# A minibinder against a Knr4/Smi1-like protein

The target is a Knr4/Smi1-like domain-containing protein, and the sequence studied may be one domain of it.

Target sequence: MSKFNHYTVIPNIHTQSSELVLPSVEDINNCEQVLNFNFEEDYKTYILQYGVGILGGTYIRIYAPNRMITERKEWLERVTQYYFWDDGKDVLTKEQVLEGICIGDTFDGDEIIFYNNTYFVLPRHEENIYALGNNLYDAIEWLCTKGILTEAFPEREFEPFNE

The site spans several loops and short strands. A nonpolar area including the target's Ile54, Phe107 and Phe161 lies among charged residues such as Arg61, Asp108, Glu155 and Glu159. The 69-residue binder meets it with helix 3, helix 4 and a C-terminal tail.

Starting binder: MDILEEFLEAFSEVLPDYSEDFLEAFLESDIEDGDDVRELAMRFSKKEGFNREERKEMVRLFFSFFPNR

Modelled complex:
Amino acid sequence: MSKFNHYTVIPNIHTQSSELVLPSVEDINNCEQVLNFNFEEDYKTYILQYGVGILGGTYIRIYAPNRMITERKEWLERVTQYYFWDDGKDVLTKEQVLEGICIGDTFDGDEIIFYNNTYFVLPRHEENIYALGNNLYDAIEWLCTKGILTEAFPEREFEPFNE
Amino acid sequence: MDILEEFLEAFSEVLPDYSEDFLEAFLESDIEDGDDVRELAMRFSKKEGFNREERKEMVRLFFSFFPNR
């Protein structure tokens, strides 16, 4: 039984479709090989169950594996050039951040990274870094409930969209 | 009609109370693509003090038009 079974699918506001856009198991495996890491098990469960879309009061976007591959180079260049999380240096060093895989974001531009079996958020408007936990379920709950980066919200609605 | 015009039309239908102010901000900004729209939408939402439902409508609208941004 999935930890994510209580999430509710809502239709896309534009297309009116509730059709999910799922990656394949091969997409997941290819991303692990190309980027030389292993996904945490909750990520695989989540992305194979819901796929591409926005979640948690329509705030959180978890990337499909292929997006992580195609955006990797540009993400590394941008973070290298515009690194600003100096107050987070005791959480992760810049070198550790650059070894992390960007696996999602929030609408506010906060970036979710996976490093050393732990999820972290790199806030858009703060110099801190926050650890979110060691599984995607807890990371989503942190983002939805802590009230640190945005007002806490109870919704676990998933809206699919086509990329 | 281009994607930016379609977005603005949909915006006026979804968030009519903000339509005029958003259009003004859009035209004053140098908007060229979805990354620019995302930045404007984020800043506009915060500046106007969107409540939960207004913010939800903005986010859904944005990702409907710019899902890879």

All structures and outcomes here are computed, and none is measured. Each variant is made from, and compared with, the running best.

## The tail, helix 3 and helix 4

N68R replaces a tail asparagine that only grazes the target's Arg61, Arg67 and Glu71. The complex with this variant is predicted to bind about as tightly as the running best. The arginine makes a backbone hydrogen bond to the target's Arg67, which does not call for that particular side chain. The starting design stays.

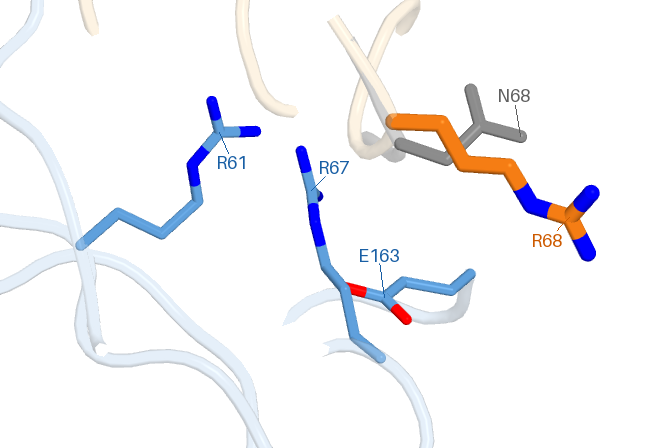
N68R near the target's Arg61, Arg67 and Glu163, with the old side chain gray, the new one orange and target residues blue. The close-ups each come from a single predicted structure, whose polar contacts are dashed; some don't hold up in repeat predictions, and the text doesn't count them.

A41L changes a helix 3 alanine that scarcely reaches the target's Phe107. Taken on its own, it appears to favor predicted binding. Leu41 packs against that ring, as the binder's Met58 now does too, suggesting that the larger side chain completes a nonpolar cradle. The change is kept.

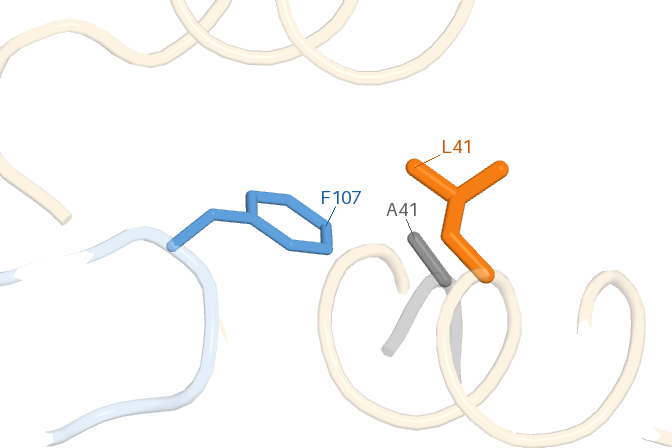
A41L beside the target's Phe107.

R52A removes a helix 4 arginine that lies against the target's Phe153 and forms a salt bridge with Glu155. The change likely disfavors complex formation in the model. Alanine makes no lasting contact, probably because it cannot reach this loop. Arg52 stays.

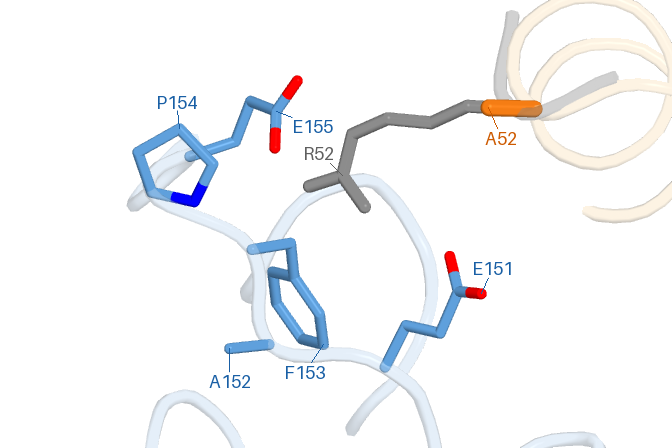
R52A opposite the target's loop from Glu151 to Glu155.

V59I enlarges a helix 4 valine resting on the target's Phe107. The variant is expected to bind about as tightly as the running best. Isoleucine also reaches the target's Thr58, but the extra methyl group seems to add little here, and it is not adopted.

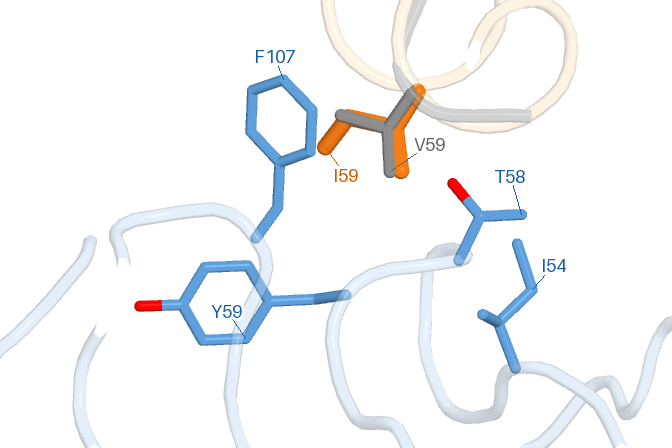
V59I among the target's Ile54, Thr58, Tyr59 and Phe107.

D21A+D33T+F62L alters two aspartates with no steady target contact and a phenylalanine packed on the target's Phe107. Together, the changes appear to disfavor predicted binding. Leu62 still touches the ring, but the binder's Leu41 no longer does. A loosened cradle is plausible, although the aspartate changes may also contribute. The set is dropped.

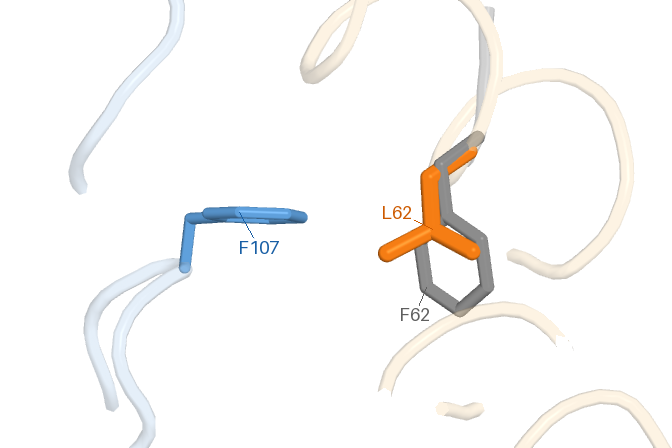
F62L beside the target's Phe107.

## Around the target's Arg61

P67Y replaces a tail proline that packs on the target's Phe161, Asn162 and Glu163 and makes a backbone hydrogen bond to Arg61. The change likely favors complex formation in the model. Tyr67 lies against the target's Val52, Gly53, Ile54, Arg61 and Phe161, hydrogen-bonds to the Gly53 backbone, and uses its own backbone to bond with Arg61 and Arg67. A broad ring with a polar tip seems to suit this mixed surface, despite a few contacts lost elsewhere. The variant becomes the running best.

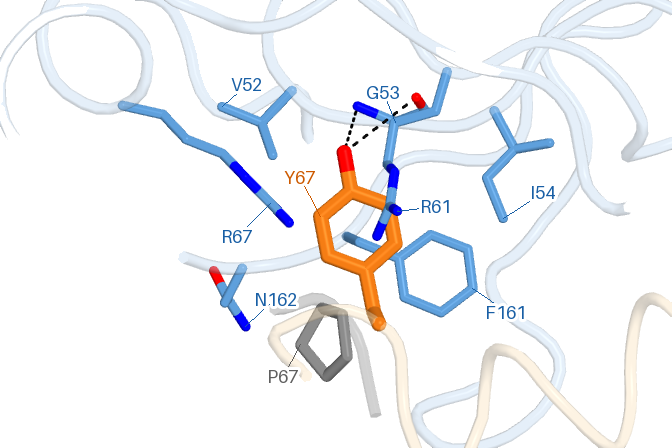
P67Y with the target's Val52, Gly53, Ile54, Arg61, Arg67 and Phe161.

R38E+R60W+F62W changes three binder residues. Arg38 and Phe62 pack on the target's Phe107, with Arg38 also near Arg124. Arg60 touches the target's Ile13 and Thr58, bonds to the Pro11 backbone and pairs with Glu159. The variant is predicted to bind far less tightly than the running best. No reliable pose emerges, so its contacts are unknown. A lost salt bridge, reversed charge or crowding could each matter, and none of the changes is kept.

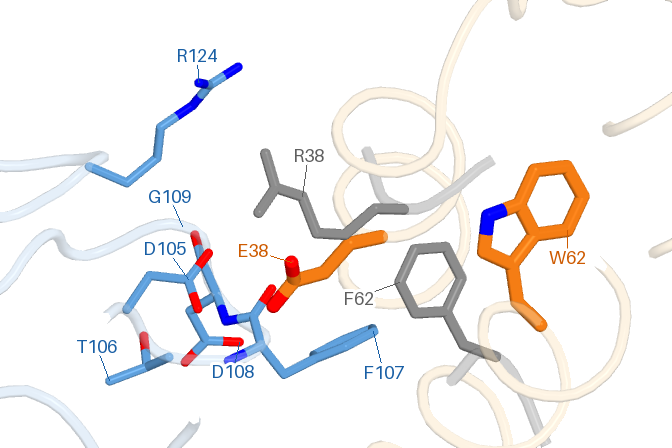
R38E and F62W, with the variant laid onto the earlier design's pose, near the target's Asp105 to Gly109 and Arg124.

N68L+R69A changes the binder's last two residues. Asn68 now bonds to the target's Asn162 backbone and touches Glu163, while Arg69 has no steady partner. As a pair, the changes appear to favor predicted binding. Leu68 packs on Glu163 and bonds through its backbone to the target's Arg67, and the Ala69 backbone bonds to both Arg61 and Arg67. Shedding a positive side chain may let the tail settle beside these arginines, though neither change is tested alone. Both are carried forward.

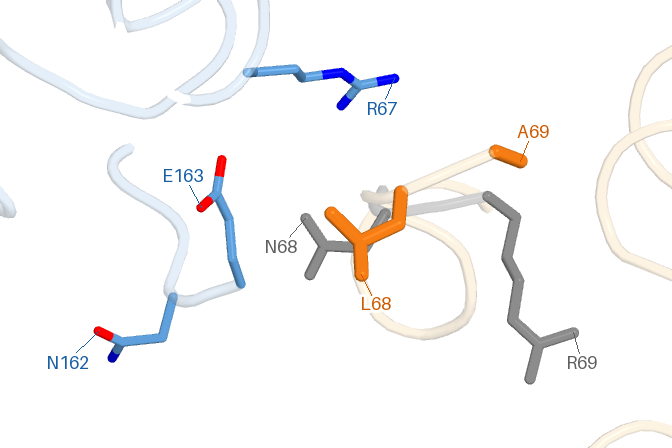
N68L and R69A near the target's Arg67, Asn162 and Glu163.

E57W+R60Q+Y67K replaces Glu57, which grazes the target's Ile13; Arg60, which engages Pro11, Ile13 and Glu159; and Tyr67, seated between Val52 and Phe161. The set likely disfavors complex formation strongly in the model. Trp57 gains packing on Ile13, but Gln60 lacks the salt bridge and the Pro11 bond. Lys67 touches Phe161 and bonds to Asn162 while giving up the rest of the tyrosine's contacts. These losses probably outweigh the gain, and the set is discarded.

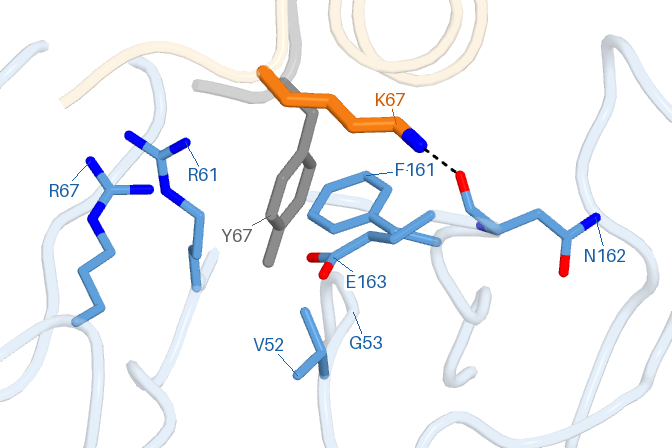
Y67K with the target's Val52, Gly53, Arg61, Arg67 and Phe161 to Glu163.

## Helix 4, from the Glu155 loop to the nonpolar area

R52L replaces the binder arginine that at this stage pairs with the target's Glu151, bonds to the Ala152 backbone and packs on Phe153. The variant is predicted to bind less tightly than the running best. Leucine holds no steady contact, suggesting that nonpolar bulk alone cannot engage this acidic loop. Arg52 remains.

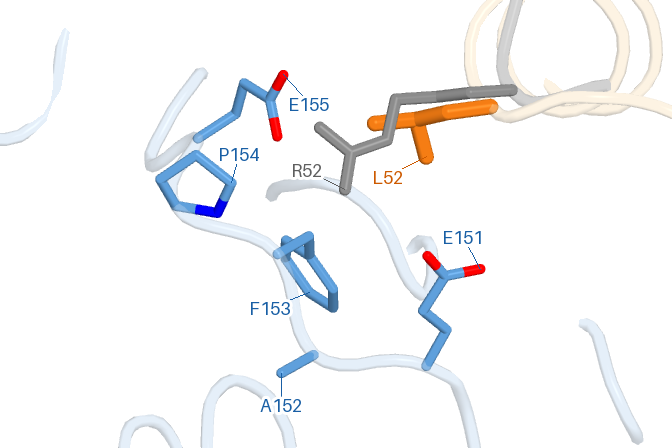
R52L opposite the target's Glu151 to Glu155.

M42I+V59I+F63Y alters three neighbors of the target's Phe107. Met42 also touches the target's Asp108, Val59 touches Tyr59, and Phe63 touches Ile54, Arg61 and Phe161. Jointly, the changes appear to favor predicted binding. Ile42 and Tyr63 keep their predecessors' partners, Ile59 exchanges Tyr59 for Thr58, and the binder's Lys56 and Arg60 also settle on Thr58. The fit may be snugger, but no single change can be credited, and V59I alone was about neutral earlier. All three enter the running best.

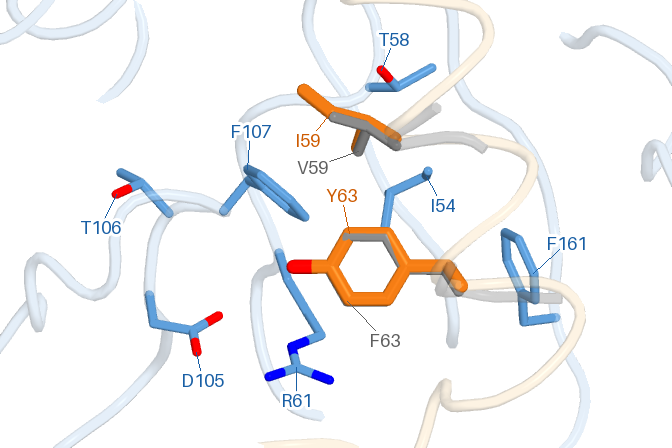
F63Y and V59I among the target's Ile54, Thr58, Arg61, Phe107 and Phe161.

R52Y+I59P+S64A changes Arg52, now on the target's Phe153 and Glu155; Ile59, on Thr58 and Phe107; and Ser64, which skims Ile13, His14 and Phe161. The combination likely disfavors complex formation strongly in the model. Tyr52 keeps both partners, with a hydrogen bond replacing the salt bridge, and the other two positions keep theirs. The binder's Arg55, however, trades the target's Asp108 for Glu151. Proline may distort helix 4, though its effect is not isolated. The variant is set aside.

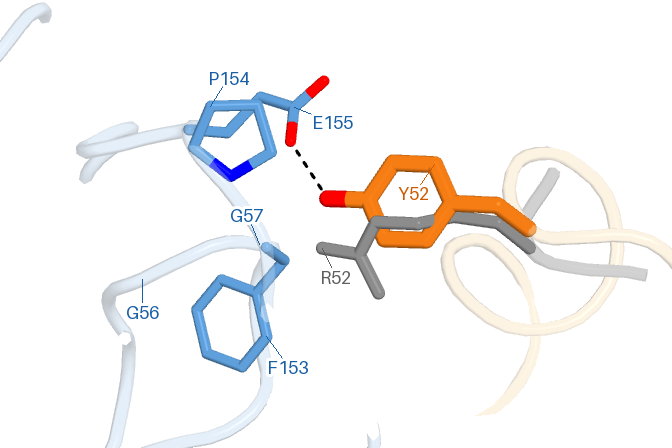
R52Y near the target's Gly56, Gly57 and Phe153 to Glu155.

R52W replaces the same arginine, with its contacts to the target's Phe153 and Glu155. The complex is expected to be about as tight as that of the running best. Tryptophan packs on Glu155 and hydrogen-bonds to it. A long side chain with a hydrogen-bond donor can apparently stand in for the charge, but without a clear gain Arg52 is retained.

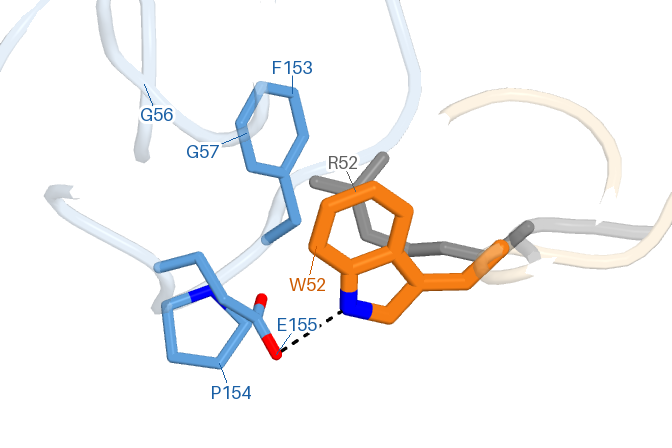
R52W near the target's Gly56, Gly57 and Phe153 to Glu155.

Y63W enlarges the ring lodged among the target's Ile54, Arg61, Phe107 and Phe161. Taken on its own, it appears to disfavor predicted binding sharply. Trp63 keeps those partners, but the binder's Tyr67 loses its contact with Val52 and its bond to Gly53. The larger ring probably displaces its neighbor, and Tyr63 stays.

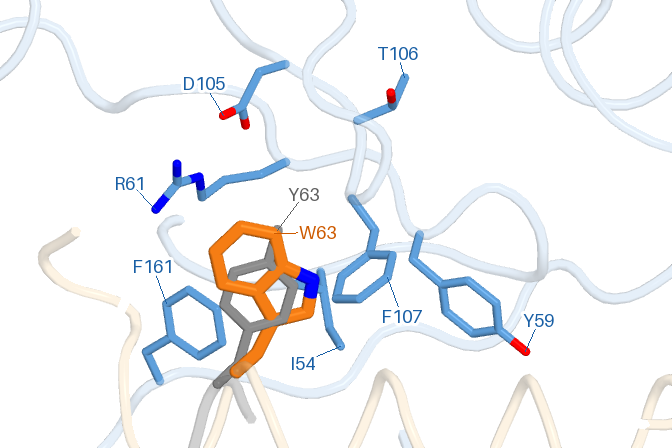
Y63W among the target's Ile54, Tyr59, Arg61, Phe107 and Phe161.

I42M+R52M+Y63F restores two starting residues, where Ile42 touches the target's Phe107 and Asp108 and Tyr63 sits in the nonpolar area, and replaces Arg52 at Phe153 and Glu155. The set likely disfavors complex formation strongly in the model. Met42 keeps its contacts, Phe63 loses Phe161, and Met52 only brushes Glu151. Losing hold of the loop fits the alanine and leucine results, though the reversions may share the cost. The running best stands.

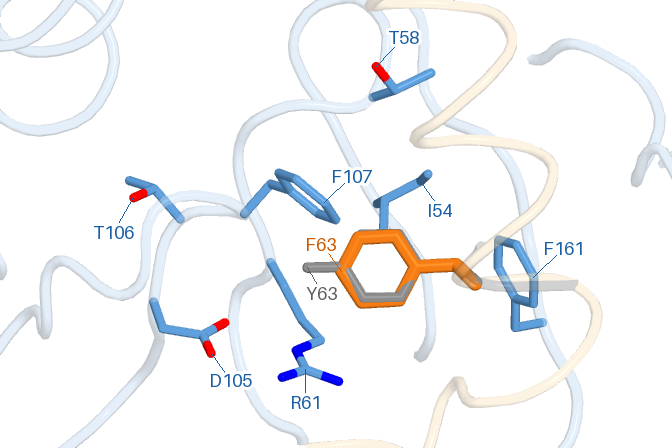
Y63F among the target's Ile54, Thr58, Arg61, Phe107 and Phe161.

## Beside the target's Ile13, His14 and Thr58

S64R replaces the binder serine that lightly touches the target's Ile13, His14 and Phe161. The variant is predicted to bind far less tightly than the running best. Arg64 packs on Ile13 and makes a backbone bond to His14, but on helix 3, Arg38 loses a salt bridge to the target's Asp105 and Leu41 leaves Phe107. Accommodating a large residue here seems to shift the binder. Ser64 is kept.

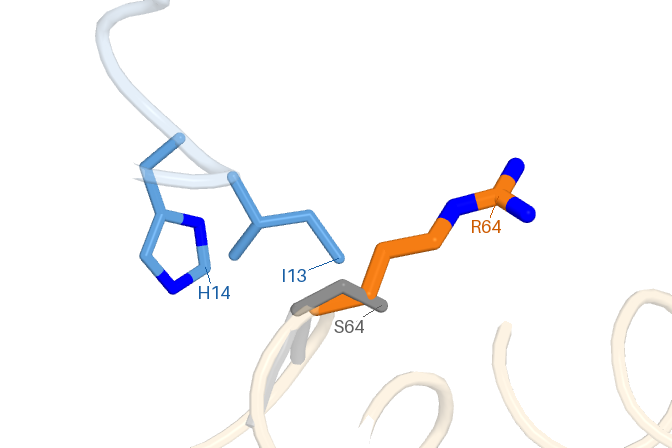
S64R by the target's Ile13 and His14, with the old binder laid onto the new pose.

K56H+F62L changes Lys56, which packs on the target's Thr58 and pairs with Glu157, and Phe62, on Phe107. Together, they appear to disfavor predicted binding sharply. His56 rests on the target's Gly57 without the salt bridge, and the binder's Arg60 loses its Pro11 bond. Leu62 still meets Phe107 while Leu41 leaves it, as in the earlier F62L variant. Both changes plausibly contribute, and neither is adopted.

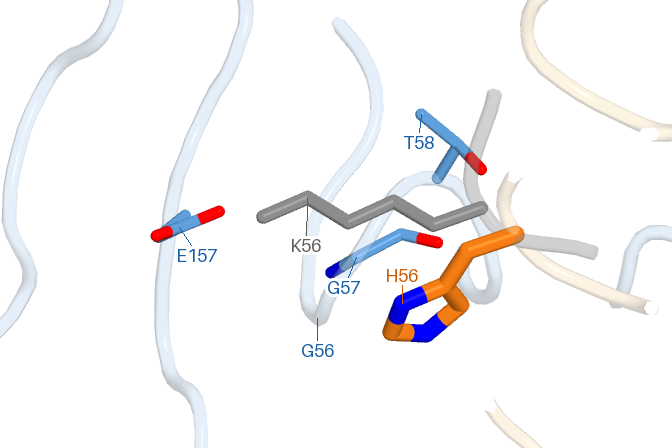
K56H near the target's Gly56, Gly57, Thr58 and Glu157.

I59F+S64F places rings where Ile59 packs on the target's Thr58 and Phe107 and Ser64 skims Ile13, His14 and Phe161. The pair likely disfavors complex formation strongly in the model. Phe59 adds the target's Tyr59, and Phe64 packs on Ile13 and His14. Yet the binder's Lys56, Arg60 and Tyr63 lose packing on Thr58, Glu159 and Arg61, respectively. The added bulk may prop helix 4 out of position, and the pair is dropped.

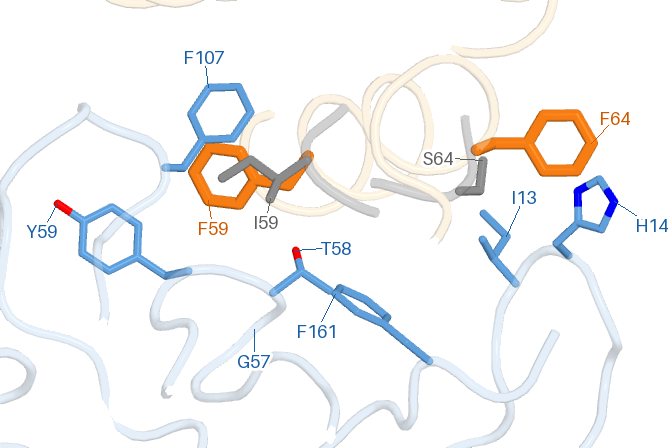
I59F and S64F with the target's Ile13, His14, Thr58, Tyr59, Phe107 and Phe161.

## What the target asks of a binder

The best design overall carries A41L+M42I+V59I+F63Y+P67Y+N68L+R69A. It is predicted to bind far better than the start, with a confidently modelled interface.

Final binder: MDILEEFLEAFSEVLPDYSEDFLEAFLESDIEDGDDVRELLIRFSKKEGFNREERKEMIRLFYSFFYLA

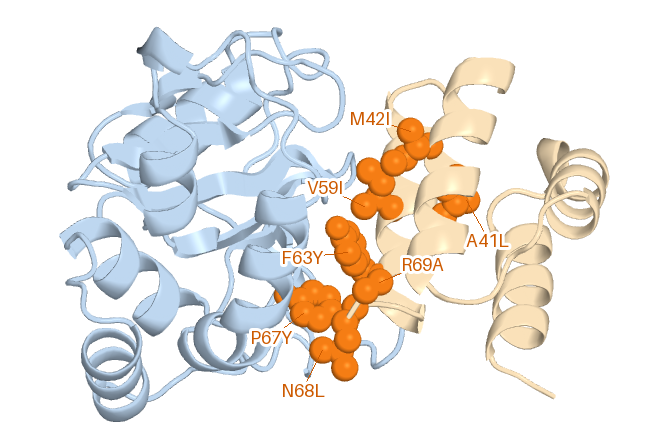
The final complex, with the target pale blue, the binder pale orange and side chains that differ from the start as orange spheres.

The predictions favor a close nonpolar cradle around the target's Phe107, formed by the binder's Leu41, Ile42, Met58, Ile59, Phe62 and Tyr63. They also favor a tyrosine at binder position 67, reaching the target's Gly53 backbone, and an ending of Leu68 and Ala69, whose backbone meets the target's arginines.

Around the rim, the favored design sets the binder's Arg38, Arg55, Lys56 and Arg60 against the target's Asp105, Asp108, Glu157 and Glu159, and its Glu39 against Arg124, though none of these is tested alone. Binder position 52 does best with a long hydrogen-bond donor, arginine or tryptophan, that reaches Glu155.

The predictions argue against alanine or leucine at 52, tryptophan at 63 and arginine at 64. Evidence from combined changes also cautions against leucine at 62, proline or phenylalanine at 59 and phenylalanine at 64. Added bulk seems useful where it fills a gap, and costly where it moves well-placed neighbors.